Designing a minibinder against a DUF2007 domain-containing protein from Archaea

Target sequence: MYRVFRLPPSRANALDLLLKDDLVGRQSIVSRDARSLGVAGDGTLVLVEGSDAGVGRAEALLKDIATVLPVSEAETAYGRFRSQDDDAASGMGLIFGV

Starting binder sequence: HLSPAEERYEANRDAHIRMVRLIWTYPALHEAKGPGDPGLKAKYRRELNEKFAEIFEEHGISPEDQEKLLAMVEPFQ

Co-folded model of the target and the binder:
């Protein structure tokens, strides 16, 4: 399960709410500005990926702070996050010998 | 139906992804809090390392593999 949120630039400190929460802080979290991710628009995109409960809690914590991306925009952003994950992990087979 | 070697690889890959995602997220917190506070940087480094320890425990990462993962993600920091 995942959700992608858009934070306005003035609310970047809202990431602490997620990182410090006992449930949400155990999910996979990443924040990138939209430009760095190659996605249209302003602000920061935040991905929360994990359990249904963890993702739902993140949405509740960010209520009135961030907007949830519509499904099609979220799928595009998720593809960009996953592409960056794959690029960063490209040497794994050499080190762990699979 | 994964073999033990495949399970180890997948656990290490999942941990690596989560670790790099956190590294990318913490610079944004840094920038929001101001640029030159050494105490603040040390605080965020400790928080990041605590998150890494949680990830290692959650994914069952061996001490040997923990050292490999830490070395692999260092260039992103």
């Amino acid at each position: 399960m995942y959700r992608v949120f858009r934070l306005p630039p003035s609310r970047a400190n809202a990431l602490d709410l997620l990182l410090k929460d006992d449930l949400v802080g155990r999910q996979s979290i990443v924040s990138r500005d939209a430009r760095s991710l190659g996605v249209a628009g302003d602000g920061t995109l935040v991905l929360v990926e994990g359990s249904d409960a963890g993702v739902g809690r993140a949405e509740a914590l960010l209520k009135d702070i961030a907007t949830v991306l519509p499904v099609s925009e979220a799928e595009t952003a998720y593809g960009r996050f996953r592409s960056q994950d794959d690029d960063a992990a490209s040497g794994m087979g050499l080190i762990f010998g699979v | 139906h994964l073999s033990p070697a495949e399970e180890r690889y997948e656990a290490n890959r999942d941990a690596h992804i989560r670790m790099v995602r956190l590294i990318w997220t913490y610079p944004a917190l840094h920038e929001a809090k101001g640029p030159g506070d050494p105490g603040l940087k040390a605080k965020y480094r400790r928080e990041l390392n605590e998150k890494f320890a949680e990830i290692f425990e959650e994914h069952g990462i061996s001490p040997e593999d923990q050292e490999k993962l830490l070395a692999m993600v260092e260039p992103f920091q």

All structures here are computed, and each change in binding reflects how a predictive model rates the mutant's interface, not a measurement.

1. The edit p.Arg13Val, in the binder's first helix, is strongly disfavored by the calculation. Arginine forms a salt bridge with target Asp86, despite lying near the like-charged Arg82. Valine is short and uncharged, and rests against target Met92 instead. The lost charge pair probably matters more than this new hydrophobic contact. The starting design remains the parent.

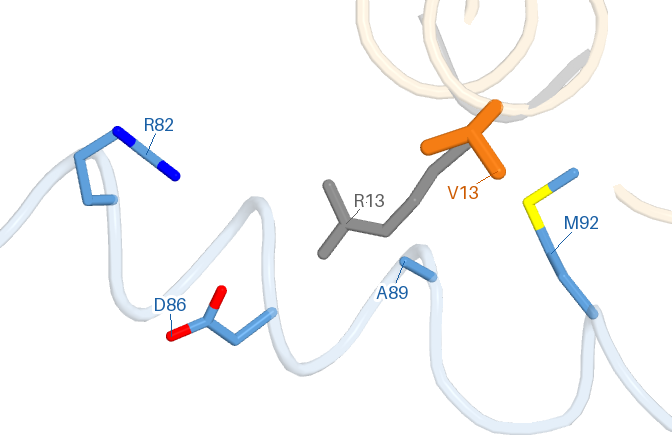
The p.Arg13Val edit beside target Arg82, Asp86, Ala89 and Met92, with the old side chain gray, the new one orange and target residues blue. In every panel, a dashed line is a polar contact in that particular model; the description keeps to bonds found in a majority of the models.

2. Together, p.Arg13Leu, p.Ile17Lys and p.Lys68Phe are predicted to be very harmful. In the parent, the first helix's Arg13 and Ile17 meet target Asp86 and Asp85 respectively, while Lys68, in the third helix, lies against target Ile95 and Phe96. The mutant cannot be placed reliably, so its contacts are unknown. Losing the salt bridge again is one plausible cause.

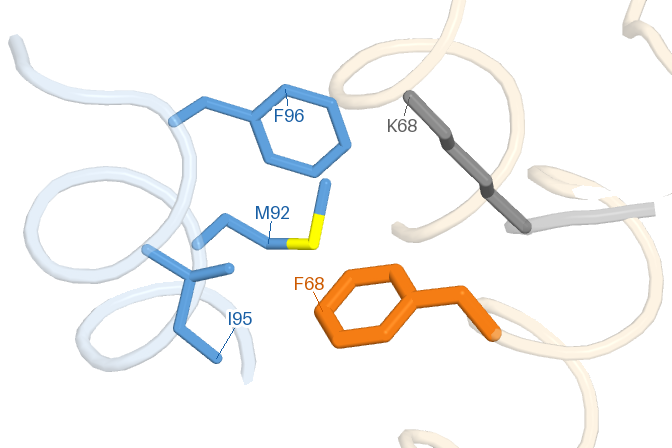
The p.Lys68Phe edit with target Met92, Ile95 and Phe96.

3. The calculation heavily disfavors p.Val20Leu, p.Leu22Ile and p.Glu58Lys in combination. The original residues only graze the target: Val20 at Ala88, Leu22 at Leu19 and Ile29, and the second helix's Glu58 at Arg26. No dependable complex emerges. A lysine near the target's arginine could be repulsive, but these faint contacts explain little.

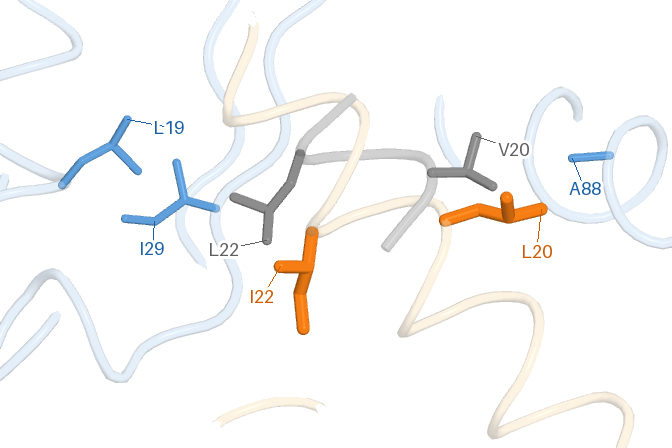
The p.Val20Leu and p.Leu22Ile edits with target Leu19, Ile29 and Ala88.

4. A large predicted loss follows p.Asn12Pro. Both side chains touch target Phe96, while binder Tyr9 shifts from target Met92 toward Phe96. Proline lacks the backbone amide hydrogen that a helix needs, so strain in the first helix is a reasonable inference.

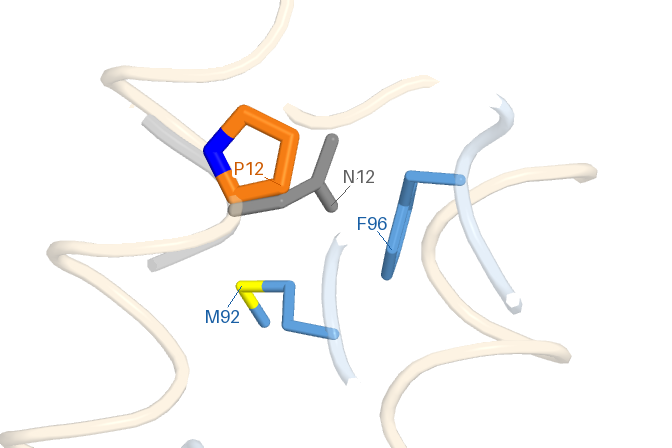
The p.Asn12Pro edit with target Met92 and Phe96.

5. On its own, p.Leu22Ala is predicted to do serious harm. Leucine brushes target Leu19 and Ile29, whereas alanine reaches only Ile29. Binder Lys51 also loses its hydrogen bond to the backbone of target Leu19. The larger side chain may support the surrounding interface, even though it contributes little contact itself.

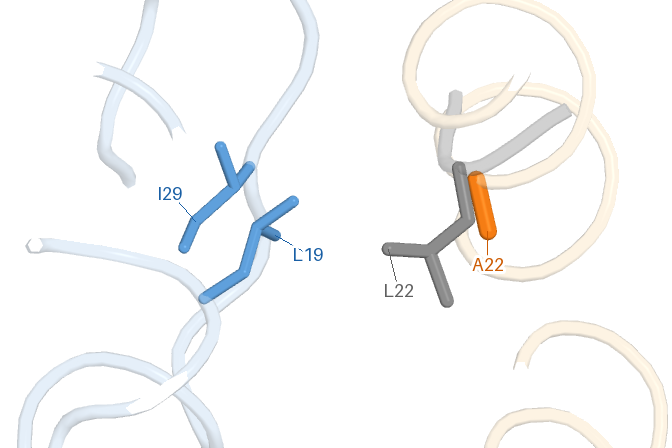
The p.Leu22Ala edit with target Leu19 and Ile29.

6. The mutant carrying p.His16Asp, p.Arg21Tyr and p.Met72Ala is sharply disfavored. In the parent, His16 and the third helix's Met72 flank target Met92. Binder Arg21 hydrogen-bonds to target Ser28, lies against Val30, and forms salt bridges with Glu49 and Asp85. Tyrosine cannot supply that charge, and the other replacements offer less packing surface. The mutant's placement is uncertain, and the effects cannot be separated.

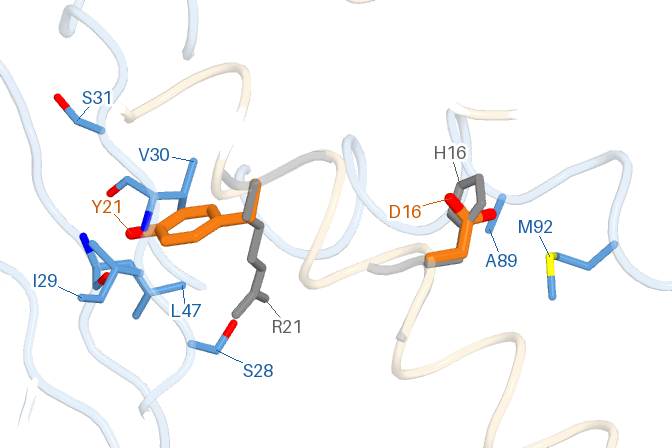
The p.Arg21Tyr and p.His16Asp edits, overlaid on the parent's pose, with target Ser28, Ile29, Val30, Ser31, Leu47, Ala89 and Met92.

7. The set p.Asn12Ala, p.Trp24Arg and p.Ala28Thr, all in the first helix, is favored by the calculation. Alanine suits a helix and keeps the contact with target Phe96. Threonine turns a glancing contact with target Leu15 into real packing. Arg24 gives up tryptophan's contacts with target Val30, Gln84 and Ala88, but stays against Arg32 despite their shared charge. A salt bridge also appears between binder Glu47 and target Lys20. No edit can be credited alone, and all three pass into the new parent.

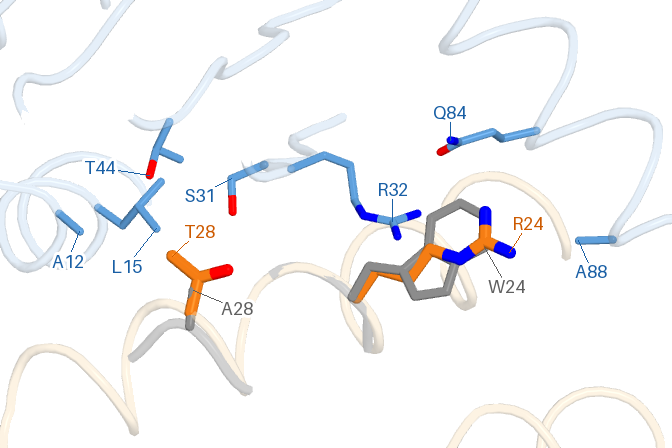
The p.Trp24Arg and p.Ala28Thr edits with target Ala12, Leu15, Ser31, Arg32, Thr44, Gln84 and Ala88.

8. Combining p.Ala12Leu, p.Arg24Trp and p.Arg45Leu is predicted to be harmful. Leu12 still meets target Phe96, and Trp24 recovers its broad footprint. Position 45, in the second helix, has no lasting target contact either way. However, binder Tyr9 leaves target Phe96, perhaps crowded by the leucine, and the salt bridge to target Lys20 disappears. The parent is kept.

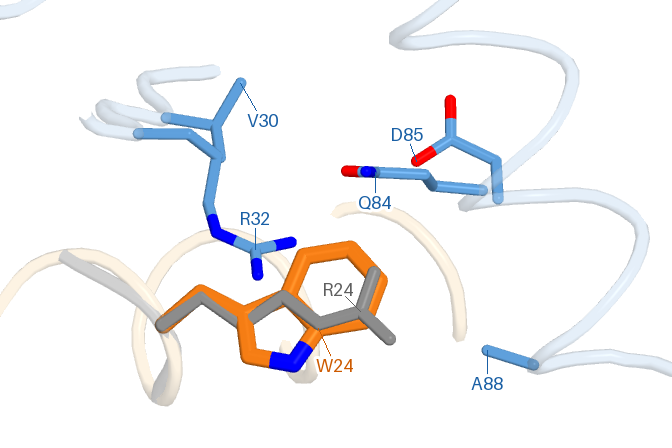
The p.Arg24Trp edit with target Val30, Arg32, Gln84, Asp85 and Ala88.

9. The single edit p.His30Leu is predicted to be helpful. Neither side chain at this first-helix position stays in touch with the target, and the bridge from binder Glu47 to target Lys20 is lost, so contacts do not explain the gain. Leucine may steady the binder's own helix. This mutant becomes the parent.

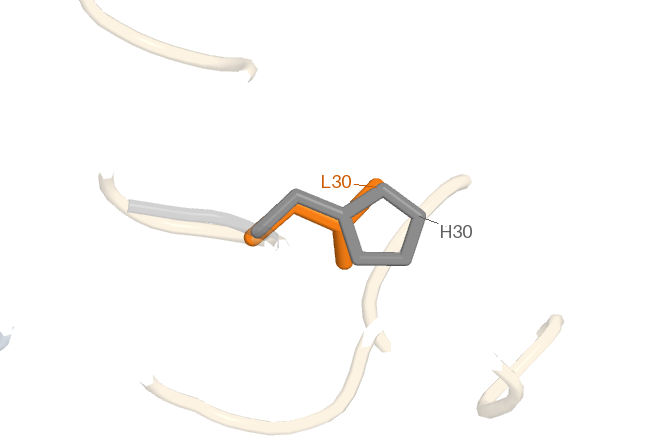
The p.His30Leu edit, with no target residue close enough to be drawn.

10. With p.Tyr9His, p.Ala32Pro and p.Asp65Glu, the calculation turns strongly against the mutant. Binder Tyr9 covers target Met92, Gly93, Phe96 and Val98, but the smaller histidine retains only Val98. Pro32 loses alanine's contacts with target Ala12 and Asn13, and neighboring Lys33 loses its salt bridge to target Asp16. In the third helix, Glu65 still touches target Phe96. Both ends of the first helix appear to lose their hold.

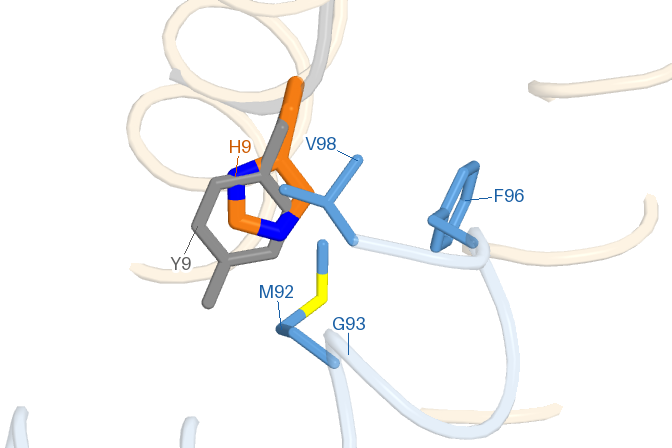
The p.Tyr9His edit with target Met92, Gly93, Phe96 and Val98.

11. Substantial harm is predicted for p.Arg13Asp, p.Glu54Asp and p.Lys68Ile. The parent's Arg13 pairs with target Asp86 and now also touches Met92. Binder Glu54, in the second helix, skims target Arg26, and Lys68 lies along target Ile95 and Phe96. The model finds no trustworthy arrangement for the mutant. Placing an acid opposite target Asp86 is a likely contributor.

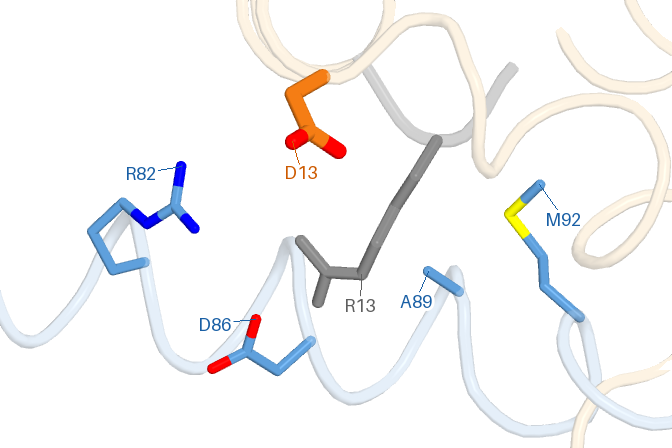
The p.Arg13Asp edit, superimposed on the parent's pose, with target Arg82, Asp86, Ala89 and Met92.

12. The edits p.Arg18Lys, p.Tyr26Arg and p.Glu54Asp are disfavored by a wide margin. In the first helix, Arg18 hydrogen-bonds to the backbone of target Arg26 and lies against Ser28, while Tyr26 covers target Leu19. Lysine keeps the charge but lacks arginine's flat hydrogen-bonding head, and arginine is a poor substitute for a ring against leucine. Position 54, marginal in the parent, is shortened again. With the mutant's position unresolved, these explanations remain tentative.

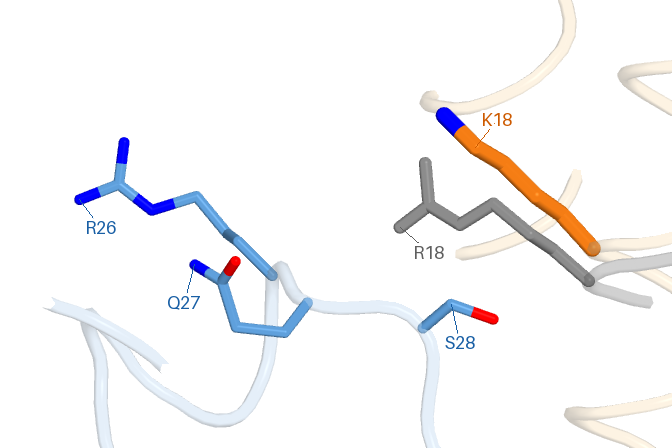
The p.Arg18Lys edit with target Arg26, Gln27 and Ser28.

13. For p.Thr25Asn, the prediction is a severe setback. Threonine, in the first helix, touches target Leu15 and hydrogen-bonds to the backbone of Ser31. Asparagine keeps these interactions and adds hydrogen bonds to target Ser31 and the Ile29 backbone. Yet binder Arg18, Tyr26 and Leu29 lose their packing with target Ser28, Leu19 and Asn13 respectively. The extra bonds seem to come at the expense of the surrounding fit.

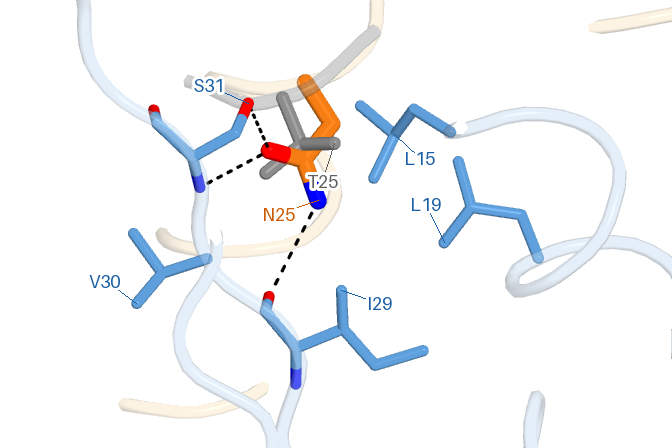
The p.Thr25Asn edit with target Leu15, Leu19, Ile29, Val30 and Ser31.

14. The third-helix edit p.Leu69Phe is predicted to be highly harmful. Leucine contacts target Phe96, and the new ring reaches Met92 as well. Meanwhile, binder Arg13 loses its contact with target Met92, and Tyr9 loses target Gly93. Although new backbone hydrogen bonds form elsewhere, the ring probably crowds a patch that is already well filled.

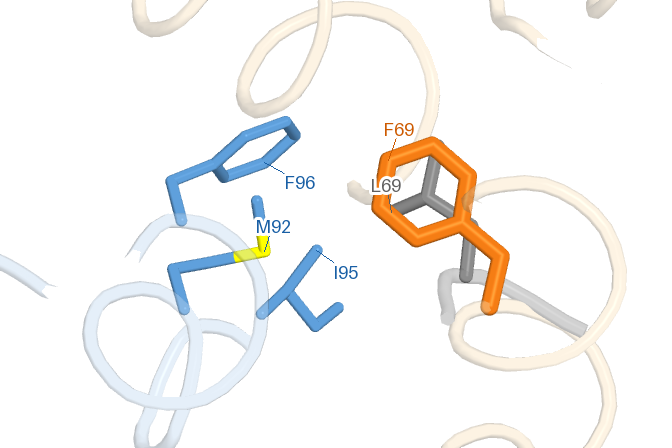
The p.Leu69Phe edit with target Met92, Ile95 and Phe96.

15. Taken together, p.Arg24Ser, p.Thr28Phe and p.Lys33Tyr are strongly disfavored. Ser24 replaces packing against target Arg32 with a hydrogen bond, and Phe28 spreads from target Leu15 onto Ser31, Arg32, Asp33 and Thr44. Tyr33 keeps target Asn13 but cannot form lysine's salt bridge with Asp16. That loss, or a bulky ring on a largely polar surface, may outweigh the added contact.

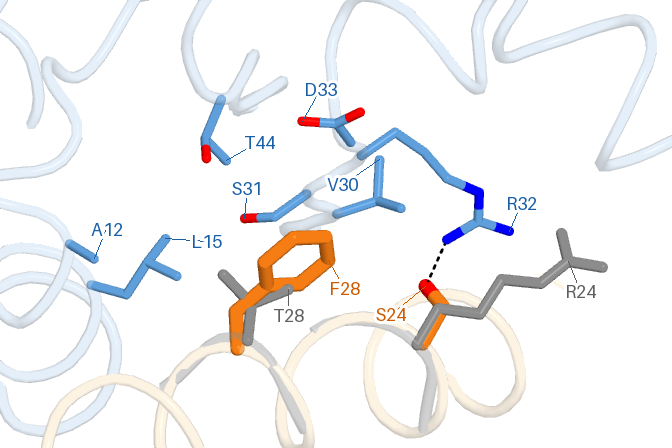
The p.Thr28Phe and p.Arg24Ser edits with target Ala12, Leu15, Val30, Ser31, Arg32, Asp33 and Thr44.

16. The calculation finds p.Arg13Gly, p.His16Tyr and p.Arg21His very harmful as a group. They remove the arginines that pair with target Asp86, Glu49 and Asp85, and enlarge the ring that sits on target Ala88, Ala89 and Met92. No credible binding geometry results. The missing positive charges are a plausible cause, although no edit is isolated.

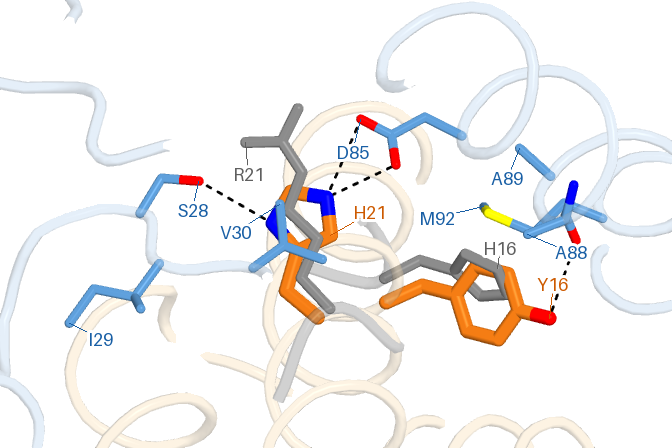
The p.Arg21His and p.His16Tyr edits with target Ser28, Ile29, Val30, Asp85, Ala88, Ala89 and Met92.

The best design overall is mutant 9, which carries p.Asn12Ala, p.Trp24Arg, p.Ala28Thr and p.His30Leu. Its interface is modelled with confidence, and it is predicted to be far better than the starting binder.

Final binder sequence: HLSPAEERYEAARDAHIRMVRLIRTYPTLLEAKGPGDPGLKAKYRRELNEKFAEIFEEHGISPEDQEKLLAMVEPFQ

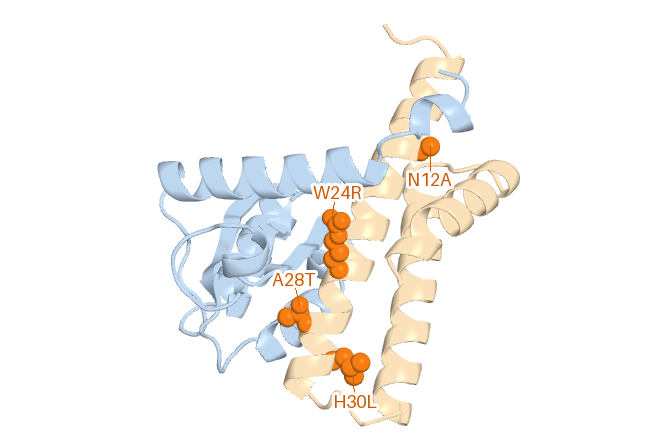
The final complex, with the target pale blue, the binder pale orange and the side chains that differ from the start as orange spheres.

The predictions favor a binder whose first helix carries most of the interface and presents positive charges to the target's acids: Arg13 to Asp86, Arg21 to Glu49 and Asp85, and Lys33 to Asp16. Of these, only Arg13 is tested alone. They also favor covering the target's hydrophobic patch around Met92, Ile95 and Phe96 with binder Tyr9, His16, Leu69 and Met72, alongside a small residue at position 12.

Near target Leu15, Leu19 and the Ser28 to Arg32 strand, the favored binder keeps Arg18 for backbone hydrogen bonding, Leu22 and Tyr26 for hydrophobic bulk, and a compact Thr25. Leu30 helps without a steady target contact, while Ala12, Arg24 and Thr28 are supported only as a set.

The calculations argue against proline in the first helix, removing the interface arginines, shrinking Leu22 and putting phenylalanine at position 69. Extra hydrogen bonds or a wider footprint can still lower predicted binding, apparently when they disturb the fit of neighboring residues.